Nanobody design against ORF066

Target, ORF066 (possibly a single domain of it): MTPEQTNALTLIYYYLRQEAADDYETYEHATIKKDGNVEMIEISREQHLEEAMKWAVQEIEKQFKLVPEPNKPTIERN

Starting nanobody (VHH): QVQLVESGGGLVQPGGSLRLSCAASGFTGGIISTAWFRQAPGKEREGVSWLDLIDGTTTYVDSVKDRFTISRHNANNTVYLQMNMLKPEDTAIYYCAAGGFGDSSDGLYAFSYWGQGTQVTVSS

A model of the two together, with the target as the first chain:
């Protein structure tokens, strides 16, 4: 791994570790609209964690230059 | 426990400068992004600047571009906002935020941790 890849993976790991350990039930999300105004939206922990996981997958793919495989089912092999 | 504490606000004349600081503590190691927001009296909160800590990308809203600079000092987990050429319309409470993720065509980020704010007043 390059130093950049190692740094990115380390930040992603500790961020997800913190999110998994949190005990909040809801989160405030700040969305910045095109005009610069901010919309504050309260979302559930379930929705927050789903978005965090999607982000983490995308960030790993970006940093490691992975190509996602579409709709591949899991198959056990011996 | 994550805590964010802003400092460096105050009263300044038009054309002046201020540097805001955001000290972060209680993180277990993973701050992936940080940002500054502001809210003027009677107005909605708006984004000002943000920093992606994974790739170092900085972003600014048009109204502060070329006047404000976001930066970090990794050794003490401190984020700064250098504000130059201040105008009366920059008067607001400035908030730092951290832990945001996401990049979308509809918006920018979901920030989970917020400071309590510091007042900036630009007045003659």
């Amino acid at each position: 791994m390059t130093p950049e890849q190692t740094n990115a993976l380390t930040l992603i790991y500790y961020y997800l570790r913190q999110e998994a350990a949190d005990d909040y039930e809801t989160y405030e999300h700040a969305t910045i609209k095109k005009d610069g105004n901010v919309e504050m939206i309260e979302i559930s922990r379930e929705q927050h964690l789903e978005e965090a996981m999607k982000w983490a997958v995308q960030e790993i793919e970006k940093q490691f230059k992975l190509v996602p495989e579409p709709n591949k089912p899991t198959i056990e092999r011996n | 426990q994550v805590q964010l504490v802003e400092s460096g606000g105050g009263l300044v004349q038009p054309g002046g400068s201020l540097r805001l600081s955001c000290a972060a503590s209680g993180f277990t190691g993973g701050i992936i992004s940080t940002a500054w927001f502001r809210q003027a009296p009677g107005k909605e909160r708006e984004g000002v600047s943000w920093l992606d800590l994974i790739d170092g990308t900085t972003t600014y809203v048009d109204s502060v571009k070329d006047r404000f600079t976001i930066s970090r000092h990794n050794a003490n987990n401190t984020v700064y906002l250098q504000m130059n050429m201040l105008k009366p319309e920059d008067t607001a409470i400035y908030y730092c935020a951290a832990g945001g993720f996401g990049d979308s065509s509809d918006g920018l980020y979901a920030f989970s941790y917020w400071g309590q704010g510091t007042q900036v007043t630009v007045s003659s």

The site had a helical part, including the target's Leu11, Tyr15, His48, Ala52 and Trp55, and a strand part, including Glu28 to Lys33. In the starting binder, Ile32 (CDR1), Ile54 (CDR2) and Phe101 (CDR3) lay against the helices, while framework residues and part of CDR3 met the strands. Numbering is sequential along each chain and follows no antibody scheme. Nothing was measured: all structures and effects on binding are a model's predictions. Each trial edited the working design, meaning the best binder up to that point.

Trial 1. Gly102Tyr replaced a CDR3 glycine that only grazed the target's Trp55. The variant was predicted to be affinity-neutral, and the starting binder remained the working design. Tyrosine also only grazed Trp55, and the binder's Phe101 lost contact with the target's His48. The added ring apparently found no useful surface to cover.

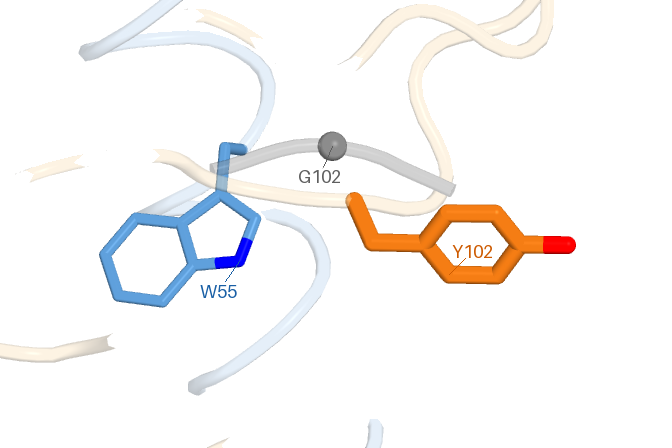
Gly102Tyr beside the target's Trp55, with the old side chain gray, the new one orange and target residues blue, as in all close-ups. These views use one predicted model apiece and draw its polar contacts as dashes; the text follows the consensus of the predictions, so the two can differ.

Trial 2. Tyr109Leu and Phe111Leu replaced two CDR3 aromatics that lightly touched the target strand, the first at Ala30 and Thr31, the second at Glu28 and Ala30. Together they improved predicted binding, and both entered the working design. Leu109 formed a backbone-to-backbone hydrogen bond with the target's Ala30, and Leu111 with its Glu28. The binder's Asp62 bonded likewise to the target's Lys34, although a few contacts elsewhere were lost and binder Asp52 came near the like-charged target Glu59. Smaller side chains may have let CDR3 pair with the strand, but neither edit was tested alone.

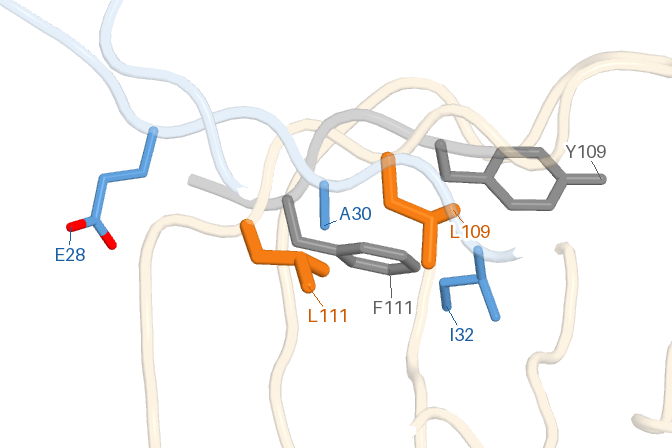
Tyr109Leu and Phe111Leu with the target's Glu28, Ala30 and Ile32.

Trial 3. Gly100Asn added a polar side chain where CDR3 brushed the target's Tyr15. The modelled binder held the target less firmly, and the edit was dropped. Asn100 hydrogen-bonded to Tyr15 and rested against the target's Tyr15 and Trp55, but the binder's Phe101 lost Tyr15, and framework contacts with the target's Lys34 and Gly36 disappeared. The new side chain may have gained its contacts by displacing better ones.

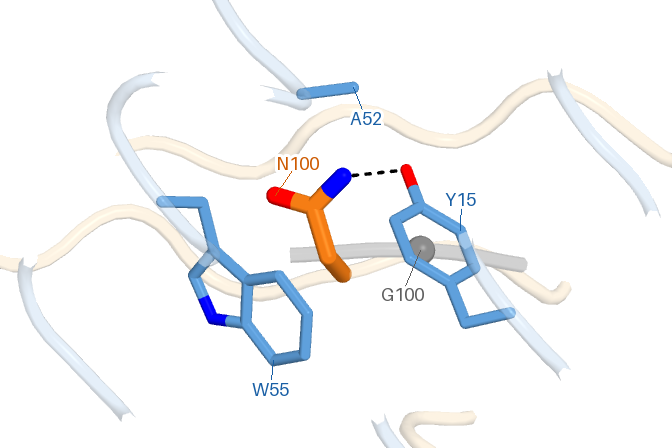
Gly100Asn with the target's Tyr15, Ala52 and Trp55.

Trial 4. Leu108Phe changed a CDR3 residue lying against the target's His29. The prediction was that the target would be held more tightly, and Phe108 joined the working design. His29 remained its partner, and no contacts changed elsewhere. A flat aromatic ring probably fitted the histidine better than a branched aliphatic chain.

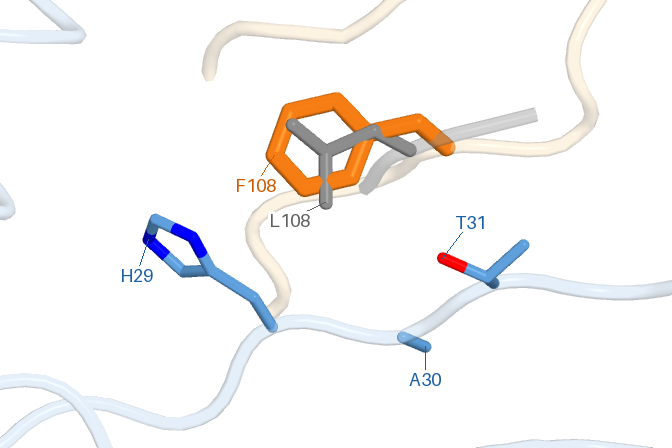
Leu108Phe with the target's His29, Ala30 and Thr31.

Trial 5. Gly29Ser changed a CDR1 glycine close to the target's Tyr14, Tyr15 and Gln18, while Ala110Gly removed a CDR3 methyl group resting on its His29. The pair was computed to be strongly affinity-reducing and was discarded. Ser29 packed against Tyr14, but Gly110 only skimmed Glu28 and His29. Lost packing, a looser CDR3 backbone or a constrained CDR1 could each have been responsible.

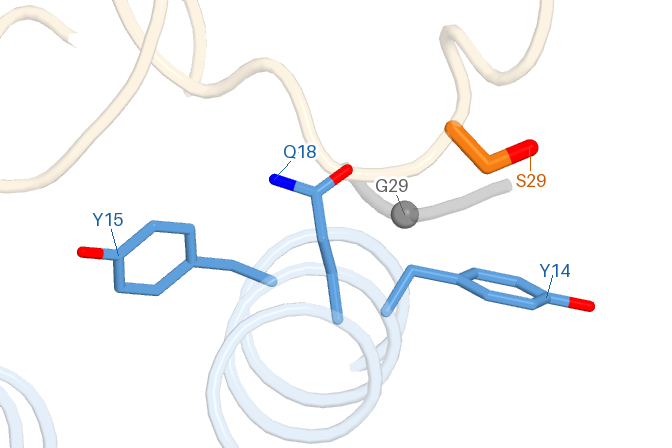
Gly29Ser with the target's Tyr14, Tyr15 and Gln18.

Trial 6. Phe101Asn and Tyr113Lys were both in CDR3. Phe101 sat among the target's Tyr15, His29, His48, Glu51, Ala52 and Trp55, whereas Tyr113 had only glancing contact with its Gln18 and Asp22. The edits severely impaired predicted binding and were not kept. Asn101 retained just a light touch on Trp55, and Lys113 made a salt bridge with Asp22. Emptying a largely aromatic pocket probably cost more than the charge pair returned, though the effects were not separated.

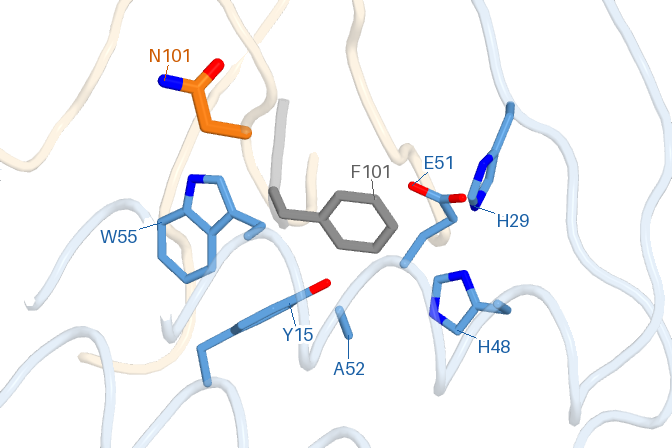
Phe101Asn with the target's Tyr15, His29, His48, Glu51, Ala52 and Trp55.

Trial 7. Gly107Ala and Phe108Tyr altered neighbours in CDR3, the glycine paired through its backbone with the target's Ile32 and the phenylalanine packed against its His29. In the model, the binder held the target about as firmly, so the working design stood. Ala107 kept the backbone bond, and Tyr108 added a hydrogen bond to His29. However, the binder's Phe101 lost the target's Tyr15, His29 and His48, which may have offset the gains here and elsewhere.

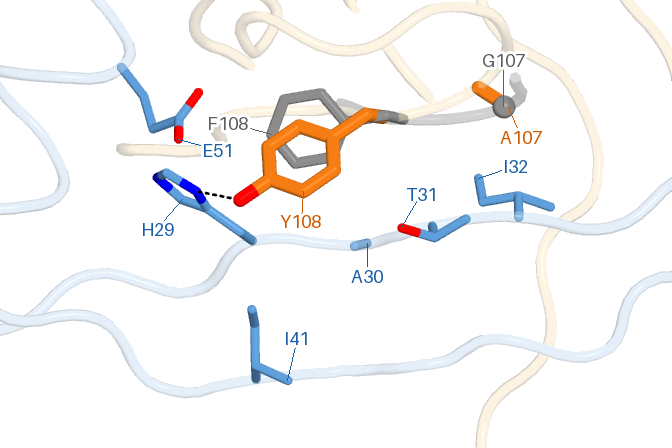
Gly107Ala and Phe108Tyr with the target's His29, Ala30, Thr31, Ile32, Ile41 and Glu51.

Trial 8. Thr28Ser and Ile32Phe changed CDR1, where the threonine hydrogen-bonded to the target's Gln18 and the isoleucine nestled among its Leu11, Tyr15 and Trp55. With both, the target was expected to be held far more weakly, and neither was adopted. Ser28 lost the bond and merely brushed the target's Tyr14. Phe32 lay against Tyr15 and Gln18, away from Leu11 and Trp55. The ring may have been too bulky for the isoleucine's place, but the lost bond could also have mattered.

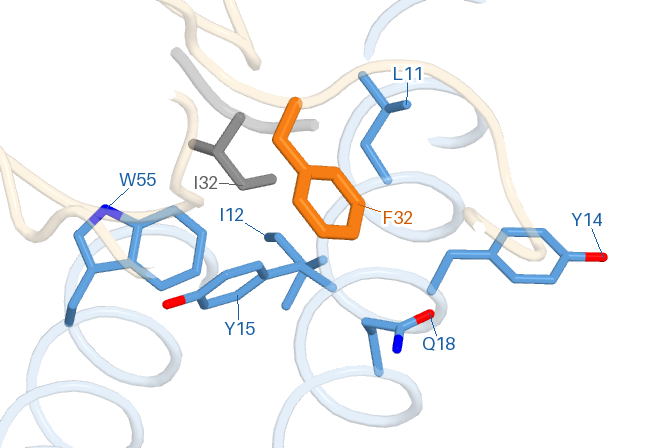
Ile32Phe with the target's Leu11, Ile12, Tyr14, Tyr15, Gln18 and Trp55.

Trial 9. Phe108Leu and Leu109Phe exchanged two CDR3 residues, the first packed against the target's His29 and the second backbone-bonded to its Ala30. The exchange was predicted to reduce affinity greatly and was set aside. Both interactions survived, and Phe109 reached the target's Ile32. The binder's Phe37 lost that same residue, however, and its Glu46 and Val61 lost the target's Gly36. Besides the reversal of trial 4, a ring at 109 may have crowded the framework away.

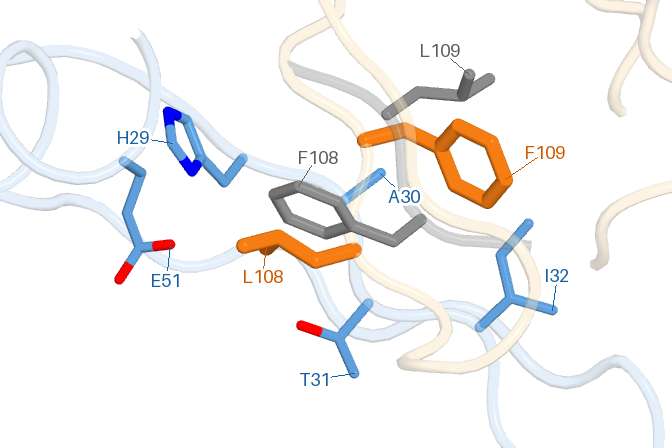
Phe108Leu and Leu109Phe with the target's His29, Ala30, Thr31, Ile32 and Glu51.

Trial 10. Ile32Leu put an isomer in place of the CDR1 residue contacting the target's Leu11, Tyr15 and Trp55. It had essentially no effect on predicted binding, and the working design was unchanged. Leucine kept the same partners, suggesting that this hydrophobic patch accepted either branching pattern.

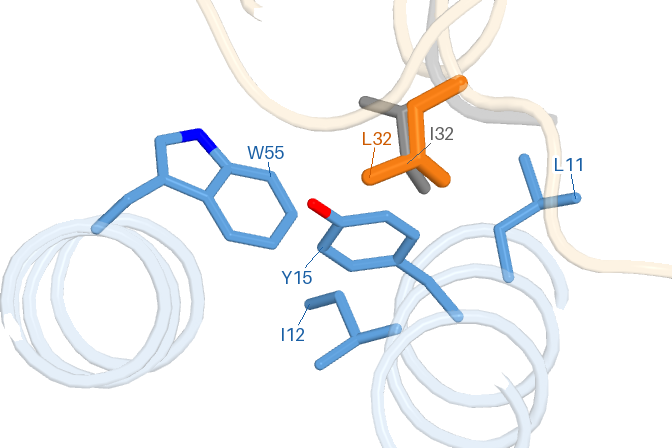
Ile32Leu with the target's Leu11, Ile12, Tyr15 and Trp55.

Trial 11. Phe101Arg, on its own, changed the CDR3 ring enclosed by the target's Tyr15, His29, His48, Glu51, Ala52 and Trp55. The binder was predicted to hold the target much less firmly, and Phe101 stayed. The model could not place the variant reliably, so no new contacts could be assigned. As with asparagine in trial 6, a polar side chain seemed a poor substitute for the ring, even with the target's acidic Glu51 nearby.

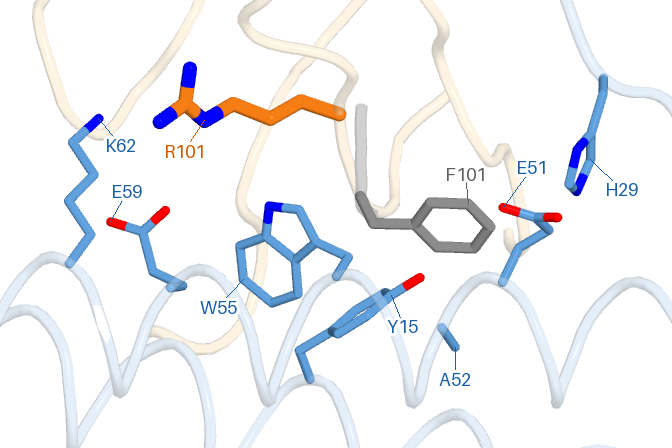
Phe101Arg with the target's Tyr15, His29, Glu51, Ala52, Trp55, Glu59 and Lys62.

Trial 12. Gly100Thr and Asp106Asn changed CDR3 residues with only faint contacts, the glycine with the target's Tyr15 and the aspartate with its Thr31 and Ile32. The model indicated that the target would be held much more weakly, and the pair was rejected. Thr100 packed against Tyr15, Asn106 remained peripheral, and some contacts appeared elsewhere, none of which explained the loss. Together with trial 3, the result suggested that the loop needed glycine's small size or flexibility at 100, although removing the charge at 106 may have contributed.

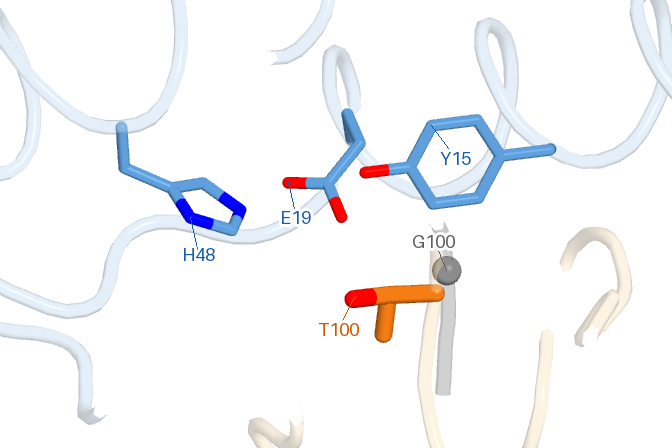
Gly100Thr with the target's Tyr15, Glu19 and His48.

Trial 13. Asp55Ser changed a CDR2 residue then in marginal contact with the target's Lys62, and Gly107His changed the CDR3 glycine backbone-bonded to its Ile32. The combination was computed to be affinity-reducing and was not carried forward. Ser55 had no stable partner. His107 kept the backbone bond, but the binder's Asp62 lost its hold on the target's Lys34. Either added bulk at 107 or the missing negative charge near Lys62 could have been the cause.

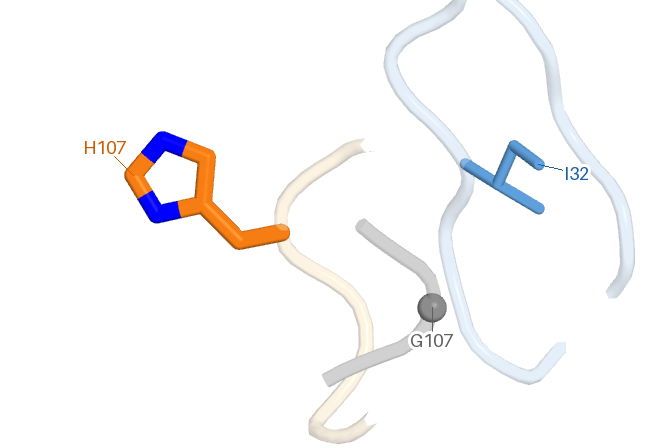
Gly107His beside the target's Ile32, with the old binder superimposed on the new pose.

Trial 14. Ile32Ser changed the CDR1 residue against the target's Leu11, Tyr15 and Trp55, and Trp50Tyr changed the CDR2 residue against the target's own Ile32. They greatly impaired predicted binding and were discarded. No trustworthy binding pose emerged. Shrinking hydrophobic side chains on both the helical and strand sides plausibly removed too much packing, but the share of each was unknown.

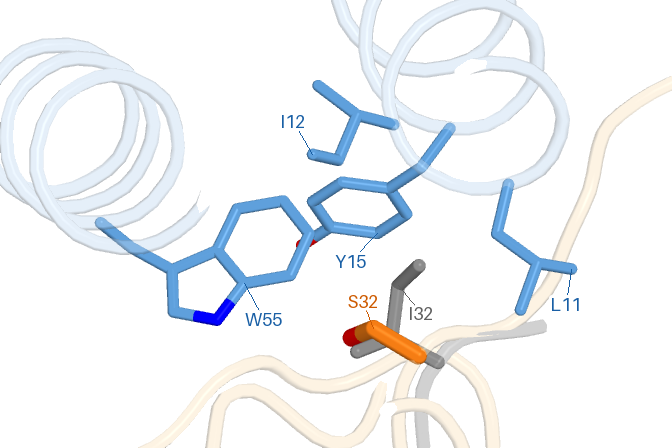
Ile32Ser with the target's Leu11, Ile12, Tyr15 and Trp55.

Trial 15. Ile32Leu returned, at the CDR1 position touching the target's Leu11, Tyr15 and Trp55, along with Gly102Leu, at the CDR3 glycine grazing Trp55. The modelled binder held the target more firmly and became the working design. Leu32 kept its partners, and Leu102 still only grazed Trp55. The binder's Leu109 and Trp114 gained packing with the target's Ile32 and Met40, respectively, while binder Ala110 eased off target His29. Since Ile32Leu alone had been neutral, the gain probably came from Leu102 or the combination. Direct contacts did not explain it, though leucine may have steadied the loop.

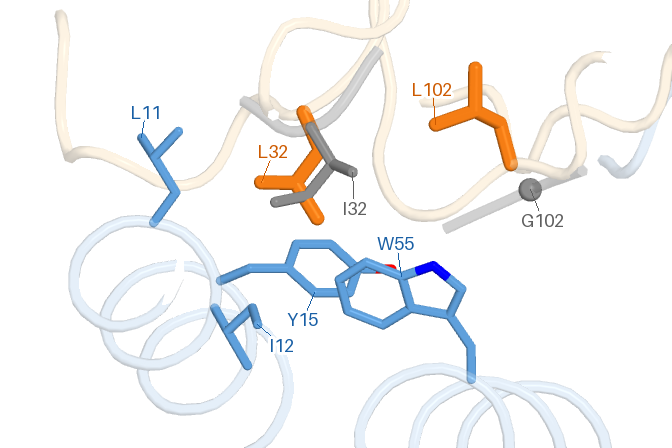
Ile32Leu and Gly102Leu with the target's Leu11, Ile12, Tyr15 and Trp55.

Trial 16. Phe108Arg replaced the CDR3 ring on the target's His29, and Ala110Ile enlarged a nearby residue lightly touching its Glu28, His29 and His48. The target was predicted to be held far more weakly, so neither edit was kept. Arg108 left His29 and only skimmed the target's Ala30 and Thr31. Ile110 packed against His29 and His48, while the binder's Phe101 lost the target's Tyr15, His48 and Glu51. Losing the ring and crowding Phe101 were both plausible causes.

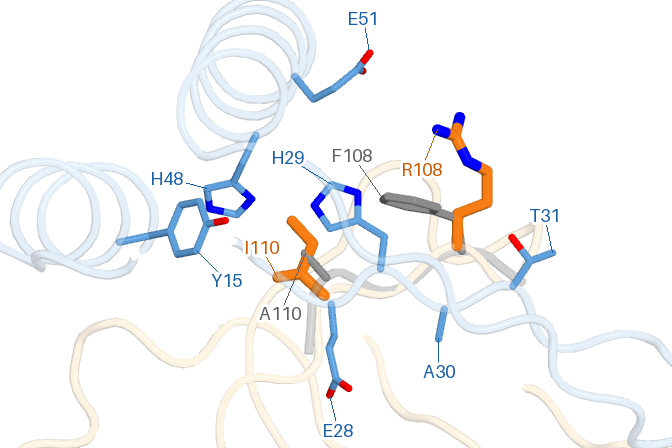
Phe108Arg and Ala110Ile with the target's Tyr15, Glu28, His29, Ala30, Thr31, His48 and Glu51.

Trial 17. Gly107His was tried alone, at the CDR3 glycine whose backbone paired with the target's Ile32. The variant was computed to be strongly affinity-reducing, and glycine was retained. This time the backbone bond was lost, as were the contacts of binder Phe101, Leu109 and Trp114 with target His48, Ile32 and Glu28, respectively. Histidine was probably too large for the loop to sit properly along the strand.

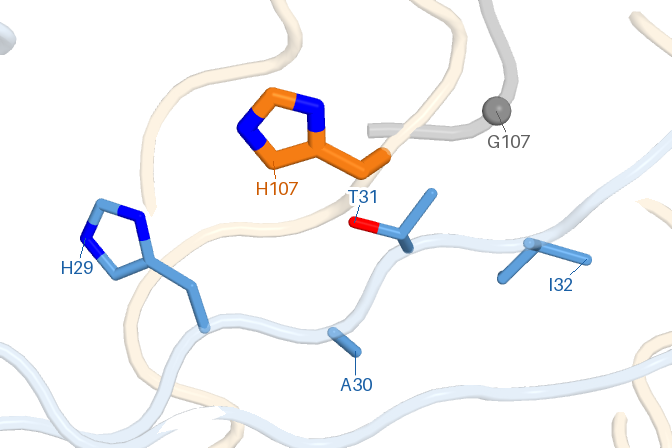
Gly107His with the target's His29, Ala30, Thr31 and Ile32.

Trial 18. Gly107Trp placed a still larger side chain at the same position, backbone-bonded to the target's Ile32. It sharply impaired predicted binding and was dropped. Trp107 preserved the bond and packed against the target's Ile32, Lys33 and Lys34, so the contacts did not account for the loss. Bulk may have strained the loop, which would fit the results with histidine and the apparent tolerance of alanine.

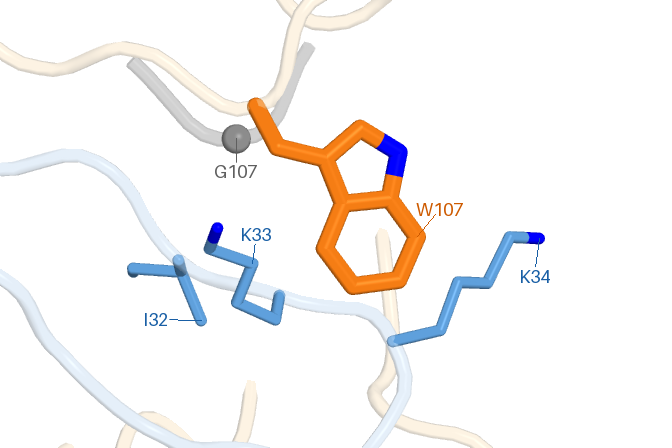
Gly107Trp with the target's Ile32, Lys33 and Lys34.

The best design overall came from trial 15 and carried Ile32Leu, Gly102Leu, Leu108Phe, Tyr109Leu and Phe111Leu. It was predicted to bind far better than the starting nanobody, with a confidently modelled interface.

Final sequence: QVQLVESGGGLVQPGGSLRLSCAASGFTGGILSTAWFRQAPGKEREGVSWLDLIDGTTTYVDSVKDRFTISRHNANNTVYLQMNMLKPEDTAIYYCAAGGFLDSSDGFLALSYWGQGTQVTVSS

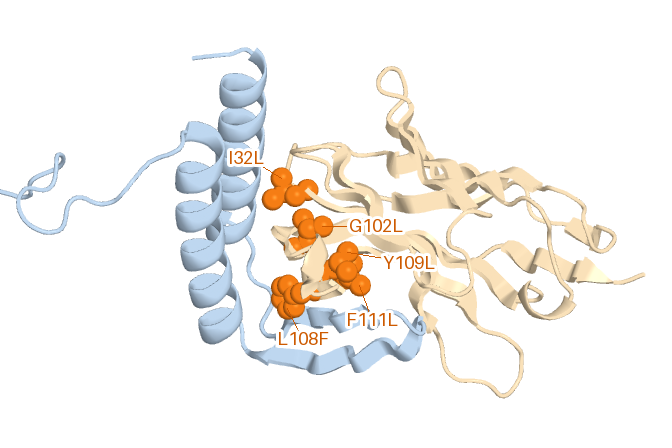
The whole final complex, with the target pale blue, the binder pale orange and side chains that differ from the start as orange spheres.

On the target's helices, the predictions favored hydrophobic anchors: phenylalanine at binder position 101, in the pocket around Tyr15 and Trp55, and leucine or isoleucine at binder position 32, against Leu11, Tyr15 and Trp55. Leucine at binder position 102 was favored alongside Leu32, despite little direct contact. Along the strand, they favored backbone pairing of binder Gly107, Leu109 and Leu111 with target Ile32, Ala30 and Glu28, plus an aromatic ring at binder position 108 against target His29.

The final model also retained binder Thr28 bonded to target Gln18, Asp55 paired with target Lys62, Ile54 against the helices, and Phe37 and Trp50 against target Ile32. None of these was tested alone.

The predictions disfavored polar or charged replacements for binder Phe101, large residues at 107 and added side chains at 100. On the weaker evidence of paired edits, they also disfavored serine or phenylalanine at 32, arginine at 108, a ring at 109, and glycine or isoleucine in place of Ala110. New contacts tended not to help when they loosened Phe101 or the framework's hold on the target's Lys34 and Gly36.